The target was an immunity protein 30 domain-containing protein from Bacillaceae, possibly a single domain of it. Its site was a mostly helical surface mixing aromatic, aliphatic and charged side chains, and the binder was a nanobody of 119 residues. Every structure and every effect on binding described here was computed, not measured.

Target sequence: MTRKLTKAQREFLANYSDFLVEVEASLQYVSECYIKDDHDIGDRLMKSVMAGLEPYNEENLTLQSIFHEDETALRQLKTFIEAARWAIEVESSFPSEEQRMRFLHETLMPRLKNWKGSVDRYAIELA

Starting nanobody: QLQLVESGGGLVQPGGSLRLSCEASGSISNIRLMAWYRQAPGKQRELVAWIFSSDVTVYADSVKGRFTISRDNAKNTVYLQMNSLRPEDTAIYYCAAFLLGPDSIYRHWGKGTPVTVSS

Computed backbone of the complex, before any changes:
Amino acid sequence: MTRKLTKAQREFLANYSDFLVEVEASLQYVSECYIKDDHDIGDRLMKSVMAGLEPYNEENLTLQSIFHEDETALRQLKTFIEAARWAIEVESSFPSEEQRMRFLHETLMPRLKNWKGSVDRYAIELA
Amino acid sequence: QLQLVESGGGLVQPGGSLRLSCEASGSISNIRLMAWYRQAPGKQRELVAWIFSSDVTVYADSVKGRFTISRDNAKNTVYLQMNSLRPEDTAIYYCAAFLLGPDSIYRHWGKGTPVTVSS
Repeated sequence: MTRKLTKAQREFLANYSDFLVEVEASLQYVSECYIKDDHDIGDRLMKSVMAGLEPYNEENLTLQSIFHEDETALRQLKTFIEAARWAIEVESSFPSEEQRMRFLHETLMPRLKNWKGSVDRYAIELA
Repeated sequence: QLQLVESGGGLVQPGGSLRLSCEASGSISNIRLMAWYRQAPGKQRELVAWIFSSDVTVYADSVKGRFTISRDNAKNTVYLQMNSLRPEDTAIYYCAAFLLGPDSIYRHWGKGTPVTVSS
């Protein structure tokens, strides 16, 4: 990371970071749904949130323009989006409640946290 | 040009109800979710509720069970039904829309509608 971001890149990162805060809150709500056996609500929320994020993948031109020289951040993005794609297909990917809960807490949420860490580092350091 | 126009705010007693409306007009095709935020004096703006294009809803813990977000697609309008209002719900309430394009993300804000809950 050796250059300053453009105004457009900084605005995108700020908006994207704000959206990721809401995504984290939504996944906590999904977890509560699964605990209460409201699986239909939890699945629909997870699918809707992840479908909104999936286009911001490792081939997204704006994210590439920001992170192109940061192999670790791009790997975090790629592994997060792989999990997001599984979440979009949650019923077929994780047929049981136990599989859904394990995936949510052991894979999806940690990968989001890791990727958001890189987004926030860039938003703060290059703001 | 996207426009968001809030209405329905006002003064209400504790335990009362209000219904906020947010009408979206203009360039609405990229809206993936709409939300209500609020900002009390001296505090940061916080999420109240949001509704996805799929009609899935999310609520802040402080309003769960009292507030309901809903949408009328024919009118491009999102509502916030606020019941059992408390003095701590006093704030300016803002409608927001997230426009999620392939290479862009943008949050558009309305002008806000004040809500005061006091005896």

Numbering runs sequentially along each chain, not by an antibody scheme. At the start, the binder's CDR2 lay against target L45, S48 and V49, while CDR3 covered target F19 and made backbone hydrogen bonds to N15, Y56, N60 and T62. The binder's framework Y37 hydrogen-bonded to target E22. All mutations were in the binder, and each variant was built on and compared with the best so far, the working design.

At a glance, F52K/Y106T seemed to hurt predicted binding. In CDR2, F52 had rested on target L45, S48 and V49, while Y106 in CDR3 only grazed target N15. The variant could not be placed reliably. Putting a charge against a largely nonpolar patch was a plausible cause, though the mutations were not tested separately.

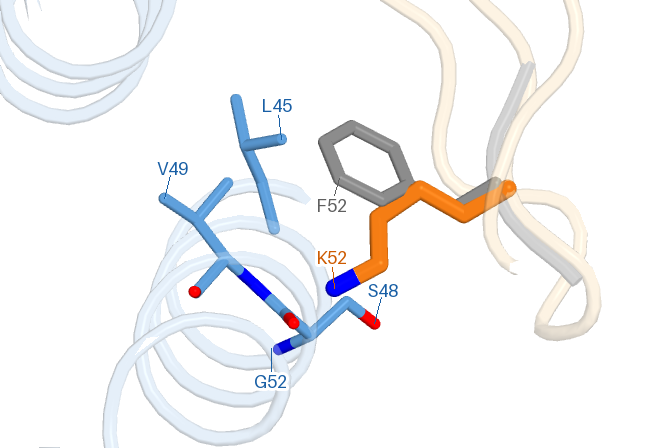
F52K laid onto the earlier pose near target L45, S48, V49 and G52, with the old side chain gray, the new one orange and target residues blue. Only one of the repeated predictions is pictured each time, with dashes for its possible hydrogen bonds; only those that persist from model to model count as bonds in the text.

Against the working design, S54T/V58F won on predicted affinity and was carried forward. In CDR2, T54 preserved serine's hydrogen bond to target S48. V58 had touched target L45, whereas the larger F58 reached A25, S26 and Y29. Binder R107 also gained a salt bridge to target E22 and stopped packing against D18. The ring's wider coverage may have helped, but its share was not isolated.

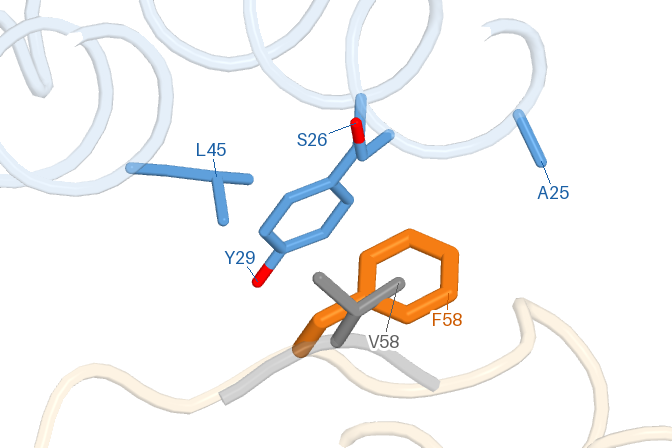
V58F with target A25, S26, Y29 and L45.

As I read the prediction, T54V was a loss for binding. T54 had hydrogen-bonded to target S48, and the variant had no dependable placement. Valine has nearly the shape of threonine, with a methyl in place of the hydroxyl, so the result suggested that this position preferred a polar side chain.

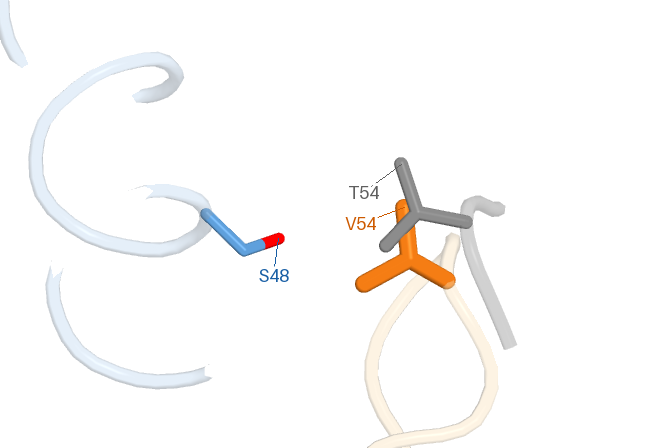
T54V beside target S48.

The R32F variant was expected to bind more tightly than the working design, and replaced it. In CDR1, R32 had only brushed target A51 and G52, while F32 settled against F19 and G52. Glycine leaves a helix's backbone exposed, which probably suited a flat ring better than a flexible, charged chain. Binder Y37 and W50 gained packing with target E22 and S26, respectively. Binder T54 lost its hydrogen bond to target S48, so that particular bond was apparently dispensable.

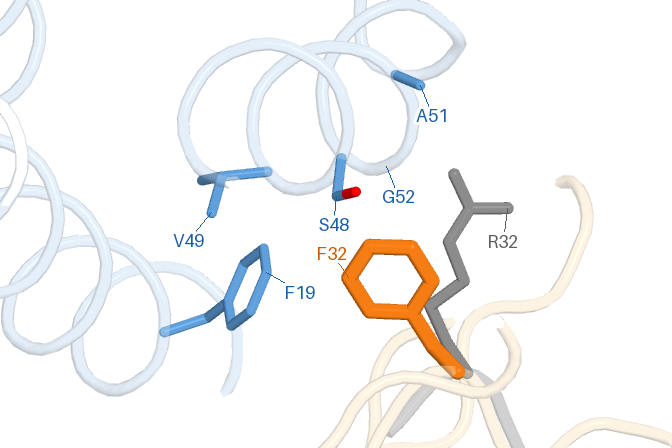
R32F with target F19, S48, V49, A51 and G52.

With L100V/Y106S, the modelled binder gripped the target far worse. In CDR3, L100 had spanned target F19, G52 and Y56, but the shorter valine no longer reached Y56. S106, like the tyrosine, hardly met target N15. The binder shifted, gaining some contacts while its F52 left target S48 and its F58 left target L45. Lost reach may have mattered, although Y106S could also have contributed.

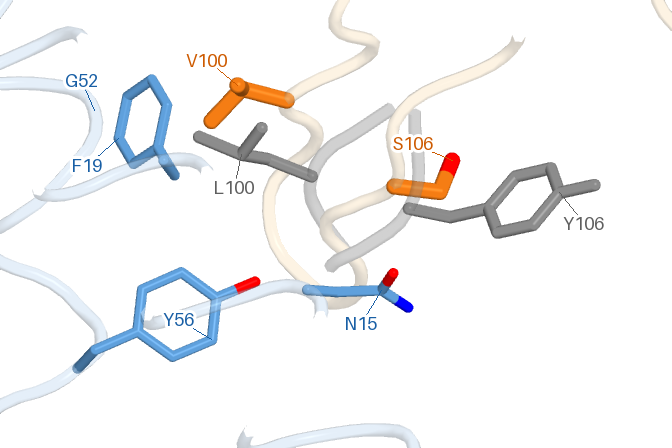
L100V/Y106S with target N15, F19, G52 and Y56.

F52R, on a first look, seemed to hurt predicted binding badly. It removed the CDR2 ring that had lain on target L45, S48 and V49, and no convincing complex emerged. Here the substitution stood alone. Arginine is costly to strip of water, and that uncharged patch probably offered little in return.

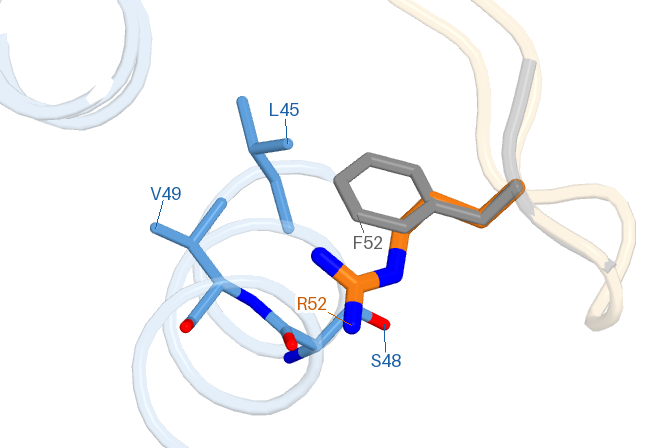
F52R laid onto the earlier pose, with target L45, S48 and V49.

Set against the working design, P102Q/I105S lost heavily on predicted affinity. In CDR3, P102 had made a backbone hydrogen bond to target N60, and I105 had nestled among target F12, N15, Y16 and F19, its backbone bonded to N15. The variant's placement was uncertain. Serine would cover those aromatics poorly, and removing proline could loosen the loop, so either mutation might have been responsible.

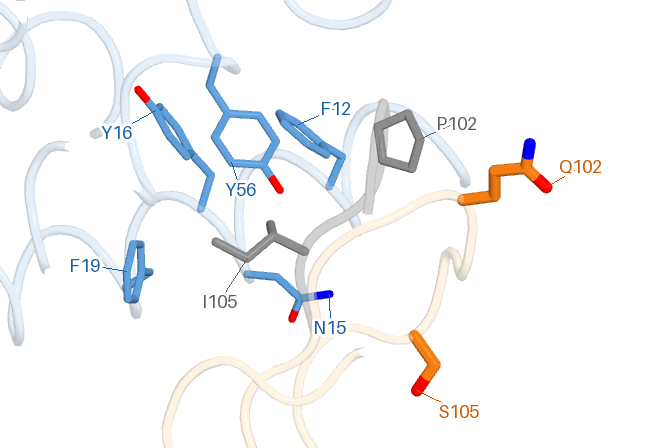
P102Q/I105S laid onto the earlier pose, with target F12, N15, Y16, F19 and Y56.

To my eye, F32L/Y106S was a large loss for computed binding. L32 kept the ring's contacts with target F19 and G52, and binder position 106 still only skimmed target N15, so the contacts did not explain the result. Y106S had now appeared in two much poorer variants, which made it suspect without clearing its partners.

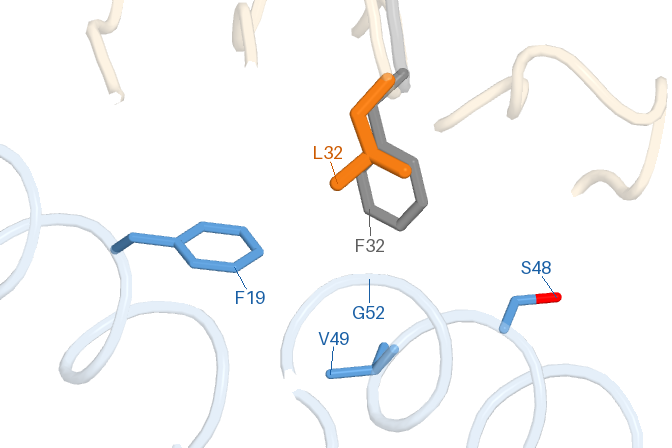
F32L with target F19, S48, V49 and G52.

One would have expected F32I/Y59F, from the calculation, to bind far more weakly than the working design. F32 had covered target F19 and G52, and Y59 in CDR2 had lightly touched target Y29. No trustworthy pose was available for comparison. Isoleucine branches close to the backbone and may have fitted poorly where a flat ring had lain, but the missing hydroxyl at binder position 59 could not be excluded.

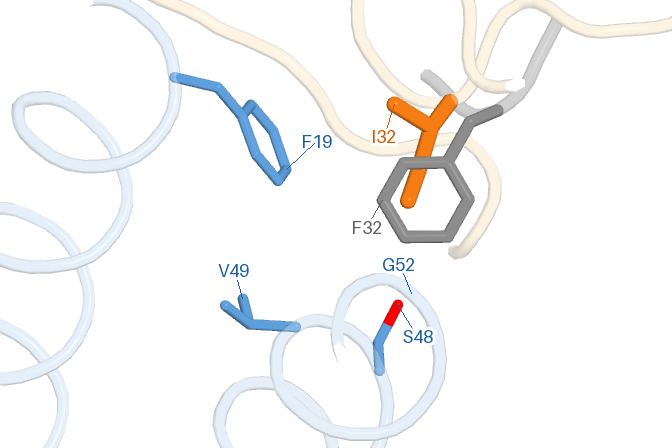
F32I with target F19, S48, V49 and G52.

With F58R, the binder's predicted grip was about the same, and F58 stayed. The ring had contacted target A25, S26, Y29 and L45. Arginine kept A25 and Y29 and added a salt bridge to target E22. Binder T54 regained its bond to target S48, while binder Y37 and W50 lost some packing. Arginine's long stem and an acidic partner for its charge apparently made up for the ring.

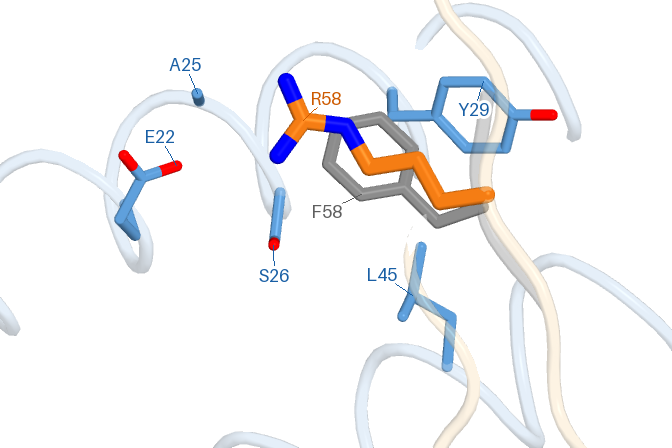
F58R with target E22, A25, S26, Y29 and L45.

On a quick reading, I105V/Y106R seemed to help predicted binding, and both mutations were kept. V105 retained the backbone hydrogen bond to target N15 and packing with N15 and Y16, exchanging F12 and F19 for Y56. R106 had no lasting target contact, where tyrosine had grazed N15. Elsewhere, binder K64 gained a salt bridge to target E32, and binder F32 lost target F19. These mixed changes gave no clear reason for the gain.

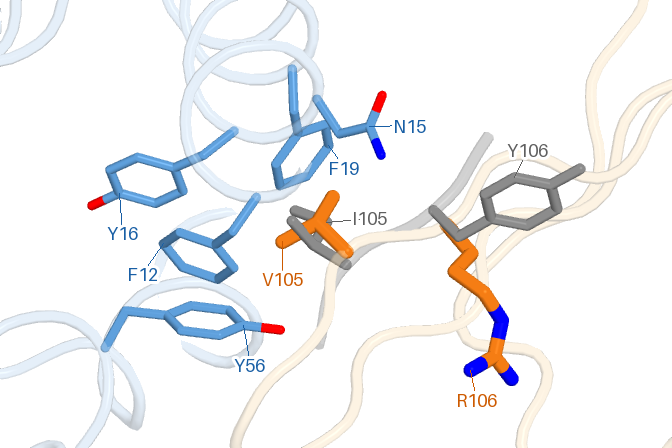
I105V/Y106R with target F12, N15, Y16, F19 and Y56.

Compared with the working design, F58H/P102S lost by a wide margin on computed affinity. H58 held only target Y29, giving up A25, S26 and L45, while S102 preserved the backbone bond to target N60. Binder F32 gained packing, but Y37, W50 and V105 each lost some. The smaller, more polar ring probably covered its patch less well, though a more flexible CDR3 could also have been costly.

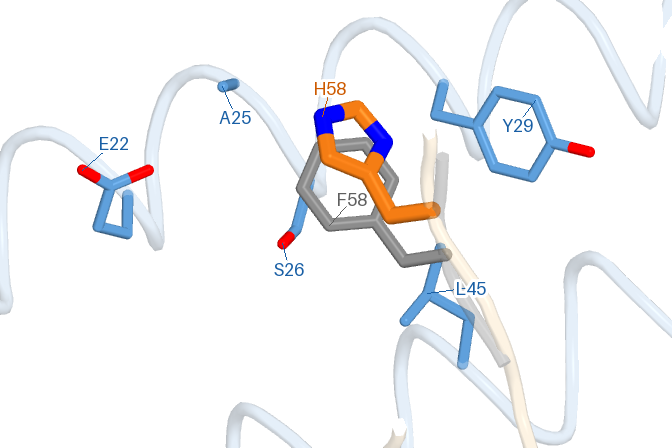
F58H with target E22, A25, S26, Y29 and L45.

The way I saw it, F52S/G101A was a major loss for predicted binding. F52 had leaned on target L45 and S48, whereas serine scarcely reached S48. Binder W50 moved its packing to target L45, abandoning F19, E22 and S26. In CDR3, A101 kept the backbone bond to target Y56. A gap left by the ring might have disturbed CDR2, but alanine could also have strained its own loop.

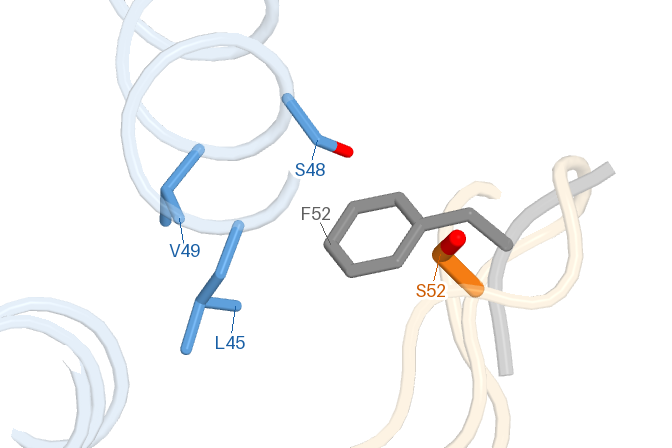
F52S with target L45, S48 and V49.

The F98L/D103Y variant was expected to bind more tightly and became the working design. In CDR3, L98 lay against target F19 as phenylalanine had. Y103 remained peripheral, adding a faint touch of target L61 to those of F12 and T62. Binder W50 gained a hydrogen bond to target E22 and packing with V49. The smaller leucine perhaps gave that tryptophan room to settle, although neither mutation was tried alone.

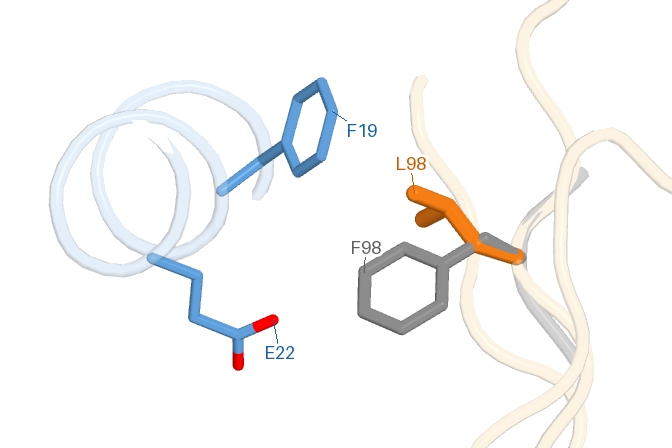
F98L with target F19 and E22.

With T54N/Y103D, the modelled binder held the target about equally well, and the working design stood. N54 kept the backbone hydrogen bond that T54 by then made to target R44 and added a bond to S48. D103 still just brushed target F12 and T62. Restoring aspartate without an evident cost hinted that F98L had supplied the previous gain, unless N54 masked a loss.

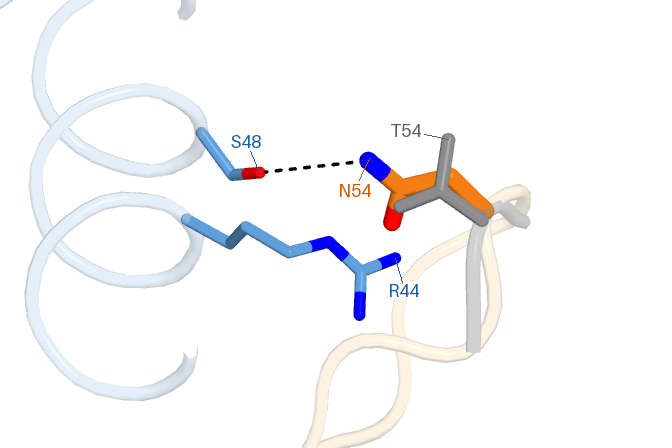
T54N with target R44 and S48.

In brief, T57W/L100W seemed to hurt predicted binding severely. T57 in CDR2 had been at the fringe of target Y29 and L45, while L100 had fitted against target F19, G52 and Y56. The variant found no reliable position. Tryptophan may have been too bulky at either site.

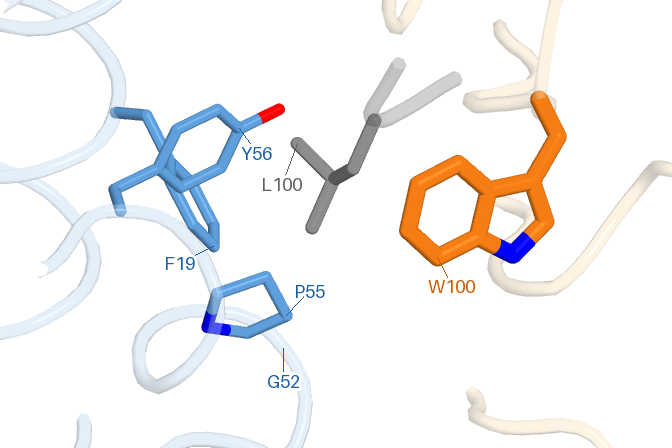
L100W laid onto the earlier pose, with target F19, G52, P55 and Y56.

Against the working design, F58D lost greatly on predicted affinity. F58 had covered target A25, S26, Y29 and L45, and no credible arrangement was found with aspartate. A short acid would probably forfeit that packing and bring a negative charge near target E22, the residue with which arginine had paired.

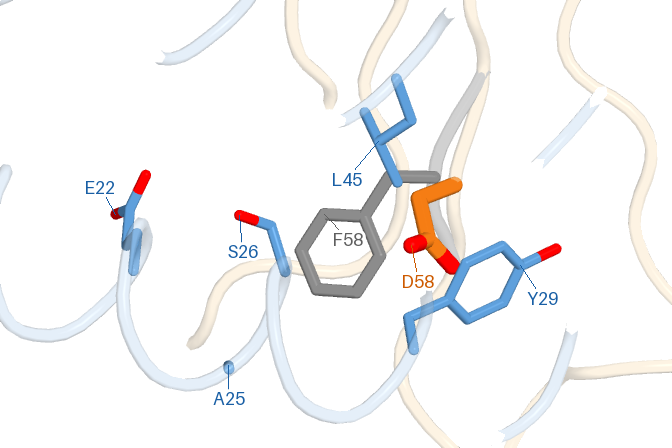
F58D laid onto the earlier pose, with target E22, A25, S26, Y29 and L45.

The best design overall was the one reached with F98L/D103Y, carrying R32F/S54T/V58F/F98L/D103Y/I105V/Y106R in all. It was predicted to bind far better than the starting nanobody, and its interface was modelled with confidence.

Final nanobody: QLQLVESGGGLVQPGGSLRLSCEASGSISNIFLMAWYRQAPGKQRELVAWIFSTDVTFYADSVKGRFTISRDNAKNTVYLQMNSLRPEDTAIYYCAALLLGPYSVRRHWGKGTPVTVSS

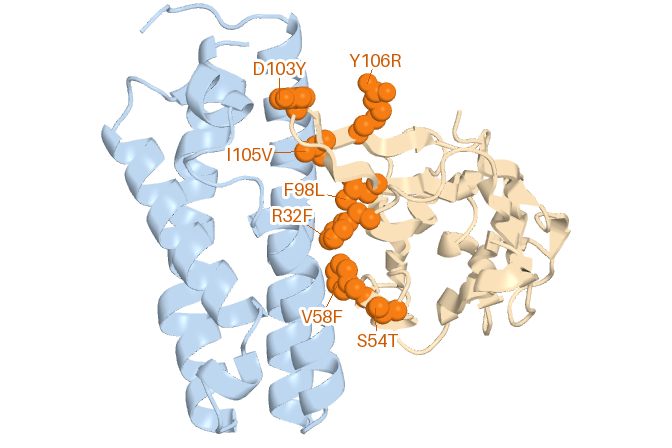
The final complex, with the target pale blue, the binder pale orange and side chains that differ from the start as orange spheres.

The predictions favored nonpolar coverage of the target's helices, supported by polar contacts. That meant phenylalanine at binder position 32 over target G52, at 52 beside target S48, and at 58 across target A25, S26, Y29 and L45, where arginine was an even trade. Binder position 54 suited a small polar residue such as threonine or asparagine.

In CDR3, the favored design placed L98 and L100 against target F19, with L100 also reaching Y56, and V105 among target F12, N15, Y16 and Y56. The loop's backbone bonded to target N15, Y56 and N60. Target E22 was a polar hub for binder Y37, W50 and R107, and target E32 paired with binder K64, although these binder residues were never varied.

The clearest things to avoid in the binder were arginine at 52, aspartate at 58 and valine at 54. Paired mutations argued, less securely, against serine at 52, 105 or 106, histidine at 58, aliphatic replacements for F32, shrinking or enlarging L100, and giving up P102.